Our target was the flagellar protein FliT from [Clostridium] aminophilum, possibly a single domain of it, with this sequence: MAVVENDNLIEQVAILLQRRYNIFTEILNLTNDLLEAAGRRDDVSVSLLLDMRQESLEKCEENWQELRQLGENPSGEARYLKKLVFQDPDGIEPTNRMEHKILDLRVRLLDRIREVKEKDRMLSLNMAQEKSYYSGRNR

The site was almost entirely helical, a surface where hydrophobic side chains lay among charged and polar ones. The binder was a nanobody, which began as: QVQLVETGGGLVQPGGSLRLSCTASGFKSSAQYATWYRQAPGKQRELVAVISIILGYTNYTDSVRGRFTISRDNTKNMVYLQMNSLKPEDTAVYYCNVDFTSSWGQGTQVTVSS

Modelled complex:
Amino acid sequence: MAVVENDNLIEQVAILLQRRYNIFTEILNLTNDLLEAAGRRDDVSVSLLLDMRQESLEKCEENWQELRQLGENPSGEARYLKKLVFQDPDGIEPTNRMEHKILDLRVRLLDRIREVKEKDRMLSLNMAQEKSYYSGRNR
Amino acid sequence: QVQLVETGGGLVQPGGSLRLSCTASGFKSSAQYATWYRQAPGKQRELVAVISIILGYTNYTDSVRGRFTISRDNTKNMVYLQMNSLKPEDTAVYYCNVDFTSSWGQGTQVTVSS
């Protein structure tokens, strides 16, 4: 009985991590589209793309709440999964196929989040500087 | 339609502090960026600070780094600029912006003079 619940829970975690990776890929693509639209001063496209990215960010928050809810179980399996999902993956030695899958997903997710952060930094500076530079030109 | 209202400006002596506030209305509750700009007489509006709300990243123009802090309160839809160690060259009208909207508030005057 406990073994069956552990297997189901770790599979749910894997699904939620894959979904989170896909959402951050969507955010990355929208961020690149925003950089292009901002570069050509297309304010209408920037506004629409920000709305689309906001929808993806809401999906990301919902996904986060689902992950947190799985870890709120007071059982030892929930504490085990919290370690597997939230602690530094470099310090975890996987012992089975699902643990390998989870840690691989986590590494790929962290890399994708890093990519989003780098692109968002570029976008924020480009957009912020455009507004100050174009204040006298955007009449 | 986004409306921006800046408050908290005033007259202060060099070395003093002020805290500016920005309220955005007519905007969706989940802003992704907030910025502060300033414009001194006869100069172009310049960037002071930006925050990426989604990732918590902040950046500042070099002349204010270490003295000014941008922050936000999503529950009150408020953006702040804490200004410490103020200098006469910080004298300007300060404007906020949310998500790089084309709408601007009237700004709030900051005057640093002995």

Every structure and outcome here was predicted by computation, and none was measured. Residues are numbered sequentially along each chain, not by an antibody scheme. Each candidate was made from, and compared with, the best design so far, which we'll call the template.

## Candidate 1: Phe100 to Leu

We began in CDR3, with Phe100 to Leu. The ring had rested against the target's Met127, Ala128 and Lys131, with a backbone hydrogen bond to that lysine. Predicted affinity was far lower. Yet leucine kept all those contacts, so they don't explain the loss; perhaps the ring's shape mattered.

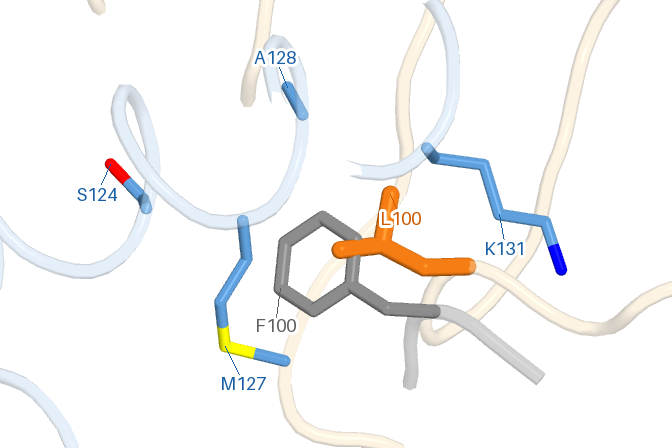
Phe100 to Leu, with the old side chain gray, the new one orange, and target residues including Met127, Ala128 and Lys131 blue. Each close-up shows one of several predicted models, with close polar atoms joined by dashes; the discussion ignores those that don't recur across predictions.

## Candidate 2: Tyr33 to Asp

Next came Tyr33 to Asp, in CDR1. The tyrosine had hydrogen-bonded to FliT's Arg53 and Asp120 and lain against Asp120, Leu123 and Ser124. This mutation was predicted to be very harmful. The nanobody bound in a different orientation, its aspartate forming a salt bridge with Arg53 but sitting near Asp120. Repulsion and lost packing probably outweighed the bridge.

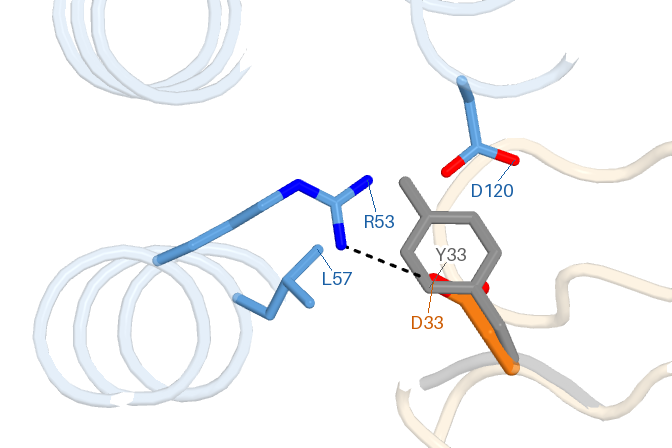
Tyr33 to Asp near target Arg53, Leu57 and Asp120, with the old binder overlaid on the new pose.

## Candidate 3: Tyr57 to Phe

In CDR2, Tyr57 to Phe removed the hydroxyl from a ring that leaned on the target's Arg121. Predicted affinity hardly moved, and the template stayed. Phenylalanine still met Arg121 and also reached Ser124, suggesting that the hydroxyl was dispensable.

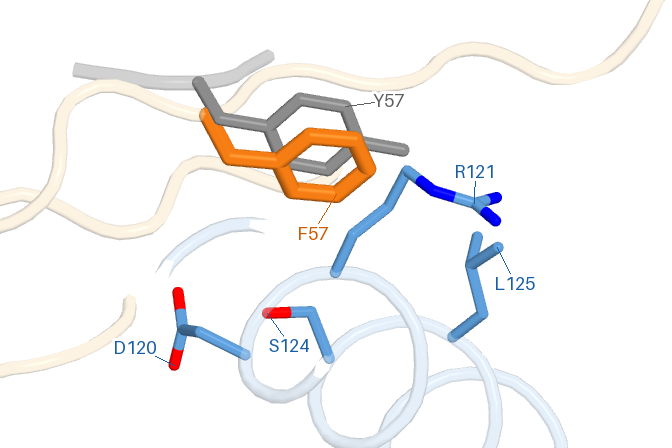
Tyr57 to Phe beside target Arg121 and Ser124.

## Candidate 4: Gln32 to Ser, Leu55 to Asn, Ser102 to Asp

Here three mutations came together. Gln32 to Ser shortened a CDR1 residue that hydrogen-bonded to FliT's Arg53 and Leu50 backbone and touched Leu57. Leu55 to Asn altered a CDR2 contact with FliT's Val116, Lys117 and Asp120. Ser102 to Asp charged a CDR3 position that grazed its Lys131.

The combination was expected to hurt. Ser32 now hydrogen-bonded to target Gln54, and Asn55 to the backbone of target Lys117. Asp102 made a salt bridge with target Lys131 but approached the like-charged Asp43. Lost packing or repulsion could have been responsible, though no mutation was isolated.

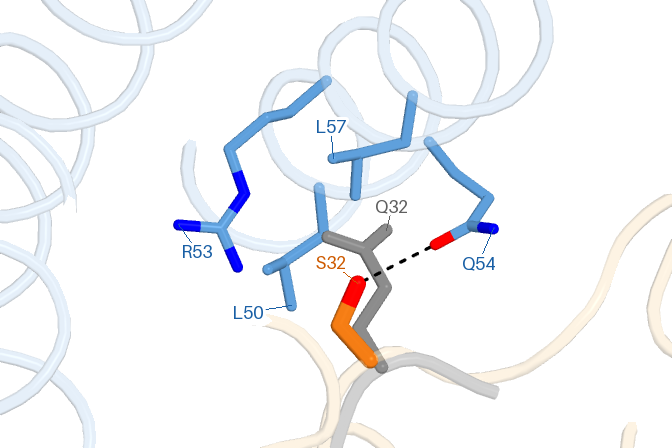
Gln32 to Ser among target Leu50, Arg53, Gln54 and Leu57.

## Candidate 5: Val50 to Gln

Val50 to Gln lengthened a CDR2 residue that only brushed the target's Ser124. It was predicted to be harmless, but no improvement, and wasn't kept. Glutamine hydrogen-bonded to Ser124, while the binder's Phe100 lost its packing against target Lys131, possibly an even trade.

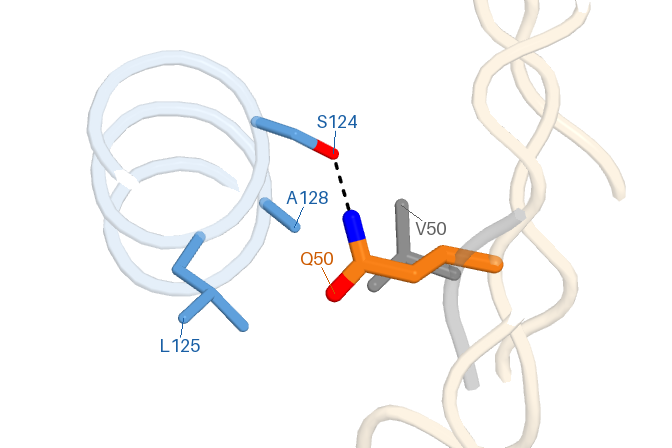
Val50 to Gln near target Ser124, Leu125 and Ala128.

## Candidate 6: Ile54 to Thr

What about Ile54 to Thr? This CDR2 isoleucine had touched FliT's Leu57 and Asp120. Predicted affinity was about the same, leaving the template in place. Threonine retained the Leu57 contact, which may have been the more useful one.

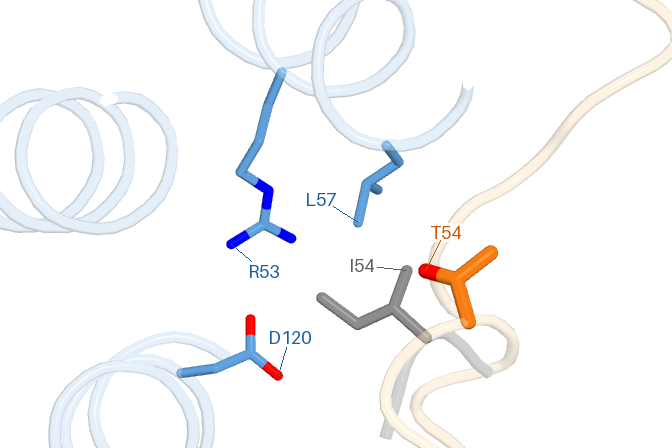
Ile54 to Thr with target Arg53, Leu57 and Asp120.

## Candidate 7: Ser30 to Val

Ser30 to Val changed a CDR1 residue that scarcely reached the target's Gln54. The mutation was expected neither to help nor to hurt, and was set aside. Valine made equally little contact, as might suit a tolerant position at the rim.

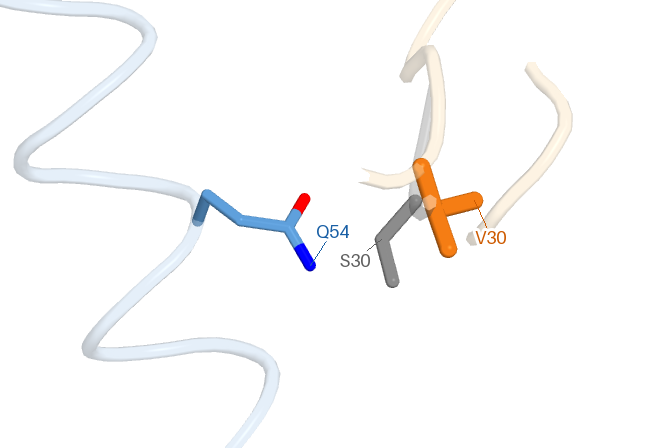
Ser30 to Val next to target Gln54.

## Candidate 8: Tyr33 to Met

Tyr33 to Met put a flexible chain in place of the ring that engaged FliT's Arg53, Asp120, Leu123 and Ser124. The result was a much lower predicted affinity. Methionine touched only Ser124. No charge had been added, so losing the tyrosine's contacts was apparently costly in itself.

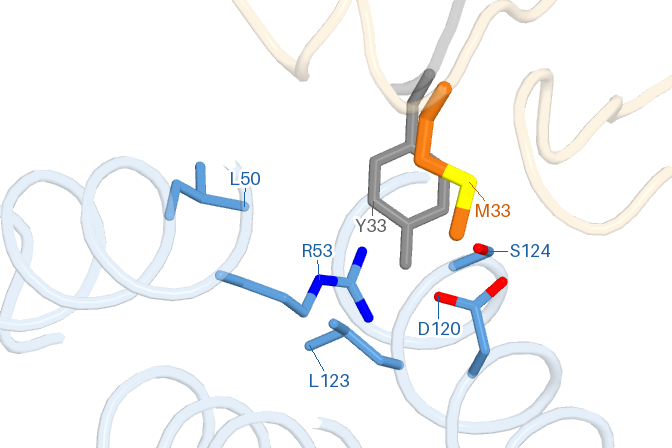
Tyr33 to Met amid target Arg53, Asp120, Leu123 and Ser124.

## Candidate 9: Phe100 to Tyr

Phe100 to Tyr added a hydroxyl to the ring lying against target Met127, Ala128 and Lys131. This was predicted to be harmful. Tyrosine hydrogen-bonded to the backbone of FliT's Ser124 and kept Met127 and Ala128, but lost both interactions with Lys131. Accommodating the hydroxyl may have displaced the residue.

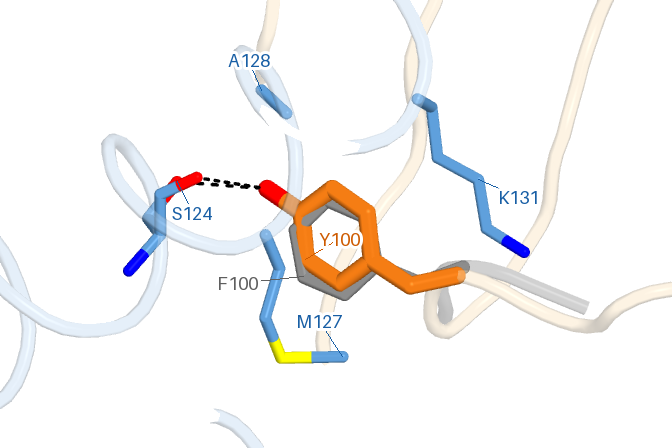
Phe100 to Tyr beside target Ser124, Met127, Ala128 and Lys131.

## Candidate 10: Ser30 to Thr, Tyr33 to Phe, Ile54 to Phe

This candidate combined Ser30 to Thr, at the fringe by target Gln54; Tyr33 to Phe, removing the hydroxyl that bonded to target Arg53 and Asp120; and Ile54 to Phe, against target Leu57 and Asp120. Predicted affinity was higher, and all three mutations entered the template.

Phe33 now packed against FliT's Leu50 and Arg53 as well as Asp120, Leu123 and Ser124. Phe54 rested on target Leu57, and Thr30 remained marginal. Broader ring packing was a plausible reason, but the credit belonged to the set.

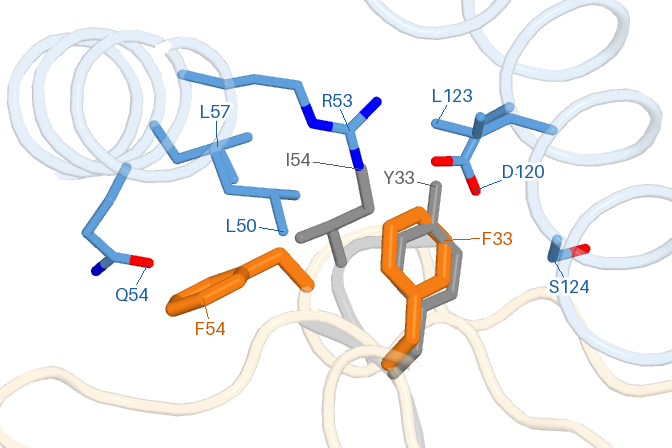
Tyr33 to Phe and Ile54 to Phe, with target Leu50, Arg53, Leu57, Asp120 and Leu123.

## Candidate 11: Phe33 to Asp

Phe33 to Asp then replaced the ring spanning FliT's Leu50, Arg53, Asp120, Leu123 and Ser124. It was expected to hurt badly. The nanobody shifted, and aspartate again paired with Arg53 while lying close to Asp120. The likely problem was a small negative group beside another negative charge, with the packing gone.

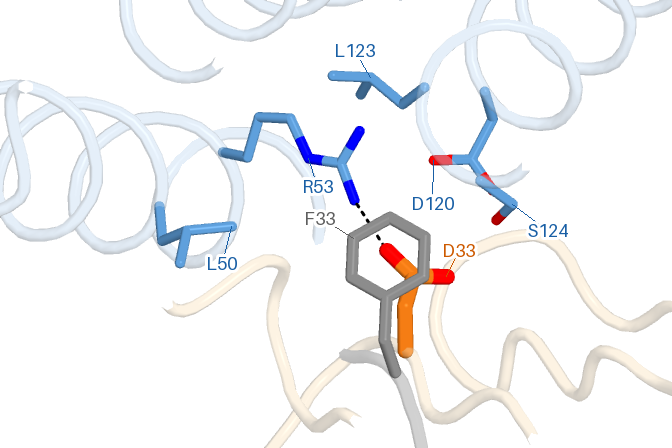
Phe33 to Asp near target Arg53 and Asp120.

## Candidate 12: Phe33 to Met, Leu55 to Arg, Ser102 to Thr

Phe33 to Met exchanged that same ring, alongside Leu55 to Arg, where leucine touched target Asp120, and Ser102 to Thr, just within reach of target Lys131. Together they gave a lower predicted affinity. Met33 contacted FliT's Leu123, Ser124 and Met127, Arg55 found no stable partner, and Thr102 stayed peripheral. Extra packing by the binder's Ile53 and Phe54 apparently couldn't compensate.

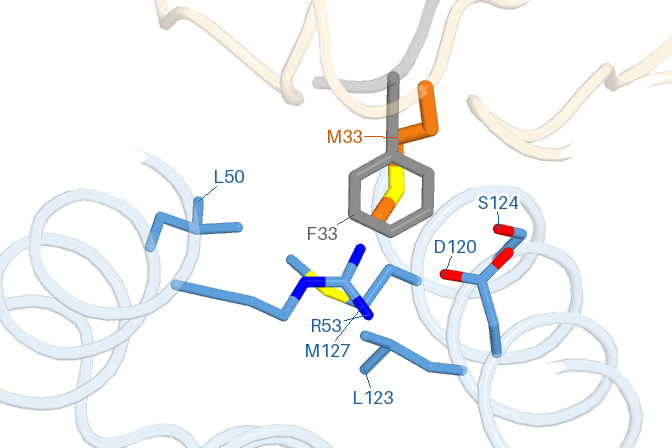
Phe33 to Met with target Leu123, Ser124 and Met127.

## Candidate 13: Gln32 to Asn

Gln32 to Asn trimmed one carbon from a side chain that hydrogen-bonded to the target's Arg53 and Leu50 backbone and lay along Gln54 and Leu57. The change was predicted to be harmful. Both hydrogen bonds survived, but packing moved to Leu50, so glutamine's reach probably mattered.

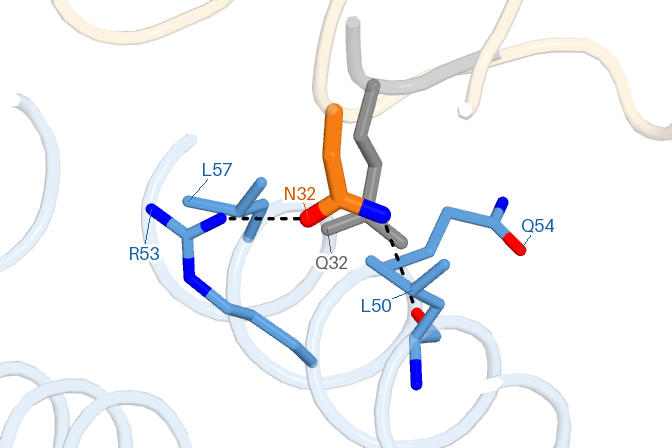
Gln32 to Asn among target Leu50, Arg53, Gln54 and Leu57.

## Candidate 14: Phe33 to Leu

With Phe33 to Leu, a branched hydrophobic group replaced the ring that stretched from FliT's Leu50 and Arg53 across to Ser124. Predicted affinity was far lower. Leucine met only Ser124, suggesting that hydrophobicity without the ring's breadth was insufficient.

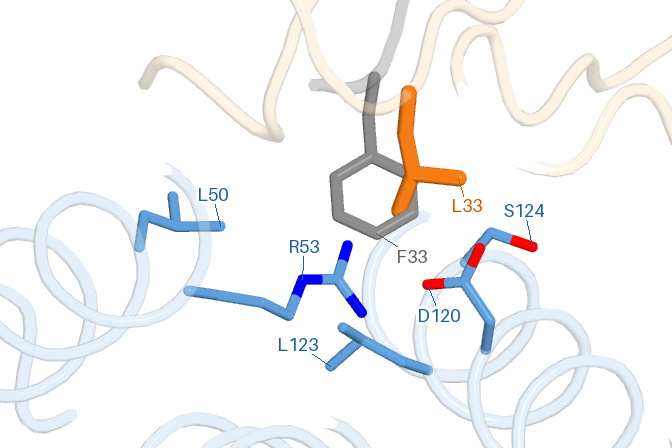
Phe33 to Leu amid target Leu50, Arg53, Asp120, Leu123 and Ser124.

## Candidate 15: Gln32 to His

Gln32 to His placed a polar ring where glutamine bonded to target Leu50 and Arg53 and touched Gln54 and Leu57. This was expected to hurt severely. Histidine preserved both hydrogen bonds and packed against Leu50, Arg53 and Gln54. Like serine and asparagine, it missed Leu57, although that alone didn't explain so large a drop.

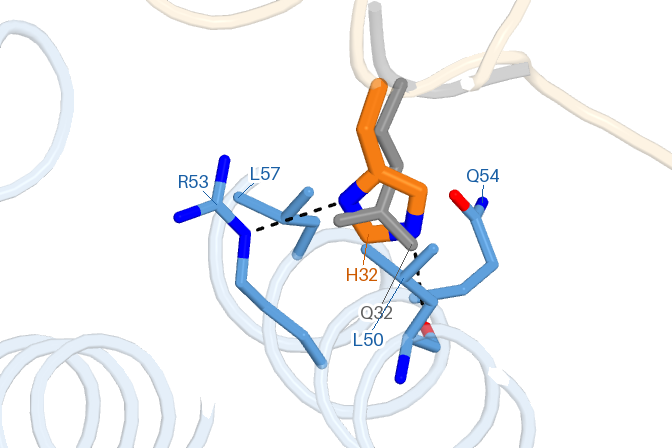
Gln32 to His beside target Leu50, Arg53, Gln54 and Leu57.

## Candidate 16: Thr101 to Gly

Back in CDR3, Thr101 to Gly removed a side chain from a position that hardly met the target's Lys131. The mutation was predicted to be helpful, and it joined the template. Glycine's backbone hydrogen-bonded to Lys131, and the binder's Tyr57 gained contacts with target Ser124 and Leu125. Flexibility may have let the loop settle better, since the same bond had appeared with threonine in candidates 1 and 3 without a net gain.

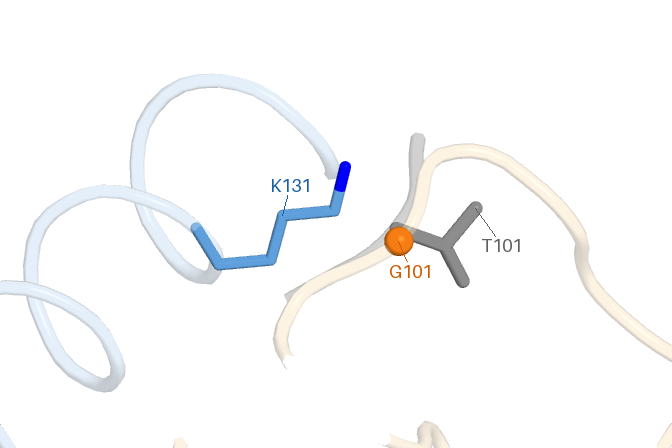
Thr101 to Gly next to target Lys131.

## Candidate 17: Leu55 to Phe

Leu55 to Phe enlarged a CDR2 residue then touching FliT's Val116 and Asp120. Predicted affinity was higher, making this the new template. The ring kept both partners and added the target's Phe24, Leu57 and Lys117, while the binder's Phe54 reached target Cys60. It likely filled a partly hydrophobic space between helices more completely.

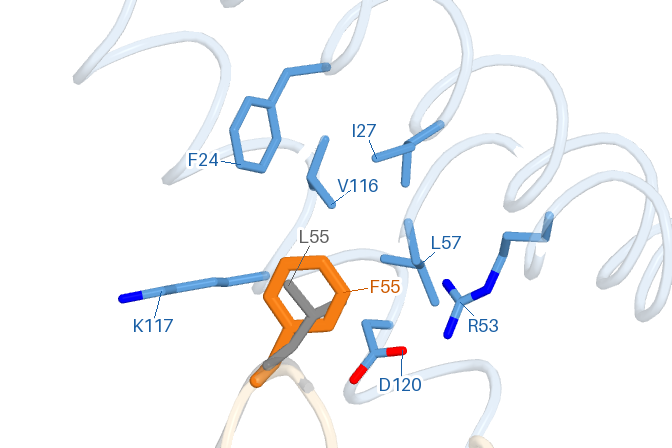
Leu55 to Phe with target Phe24, Leu57, Val116, Lys117 and Asp120.

## Candidate 18: Phe55 to Gln

Phe55 to Gln substituted an amide for the ring contacting target Phe24, Leu57, Val116, Lys117 and Asp120. It was predicted to be very harmful. Glutamine held no lasting contact, and the binder's Phe54 lost target Cys60, consistent with this patch preferring nonpolar bulk.

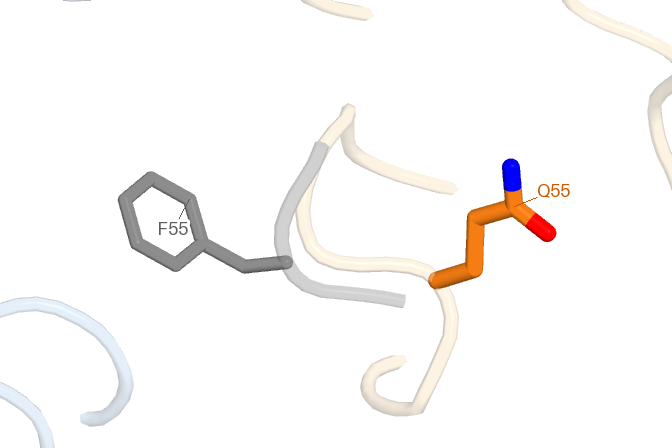
Phe55 to Gln, with the old binder overlaid on the new pose.

## The resulting design

The best design overall was candidate 17: QVQLVETGGGLVQPGGSLRLSCTASGFKSTAQFATWYRQAPGKQRELVAVISIFFGYTNYTDSVRGRFTISRDNTKNMVYLQMNSLKPEDTAVYYCNVDFGSSWGQGTQVTVSS

It carried Ser30 to Thr, Tyr33 to Phe, Ile54 to Phe, Leu55 to Phe and Thr101 to Gly. Its predicted affinity was far higher than at the start, and its interface was modelled with confidence.

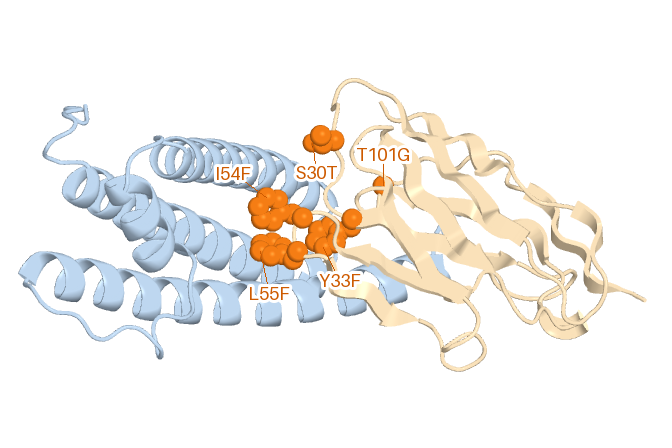
The final complex, with the target pale blue, the binder pale orange, and side chains that differ from the start as orange spheres.

So what did FliT want from a binder? The predictions favored phenylalanine at three binder positions: 33, spanning target Leu50 and Leu123; 55, reaching target Phe24 and Val116; and 100, against target Met127 and Ala128. They also favored glutamine at binder position 32, combining hydrogen bonds with reach, and glycine at 101, offering its backbone to target Lys131. Binder positions 30, 50, 54 and 57 tolerated the single mutations tried.

The predictions argued against aspartate or non-aromatic side chains at binder position 33, polar or charged ones at 55, shorter or ring-shaped substitutes at 32, and leucine or tyrosine at 100. Across these models, a new hydrogen bond or salt bridge brought no gain when it displaced well-fitted packing.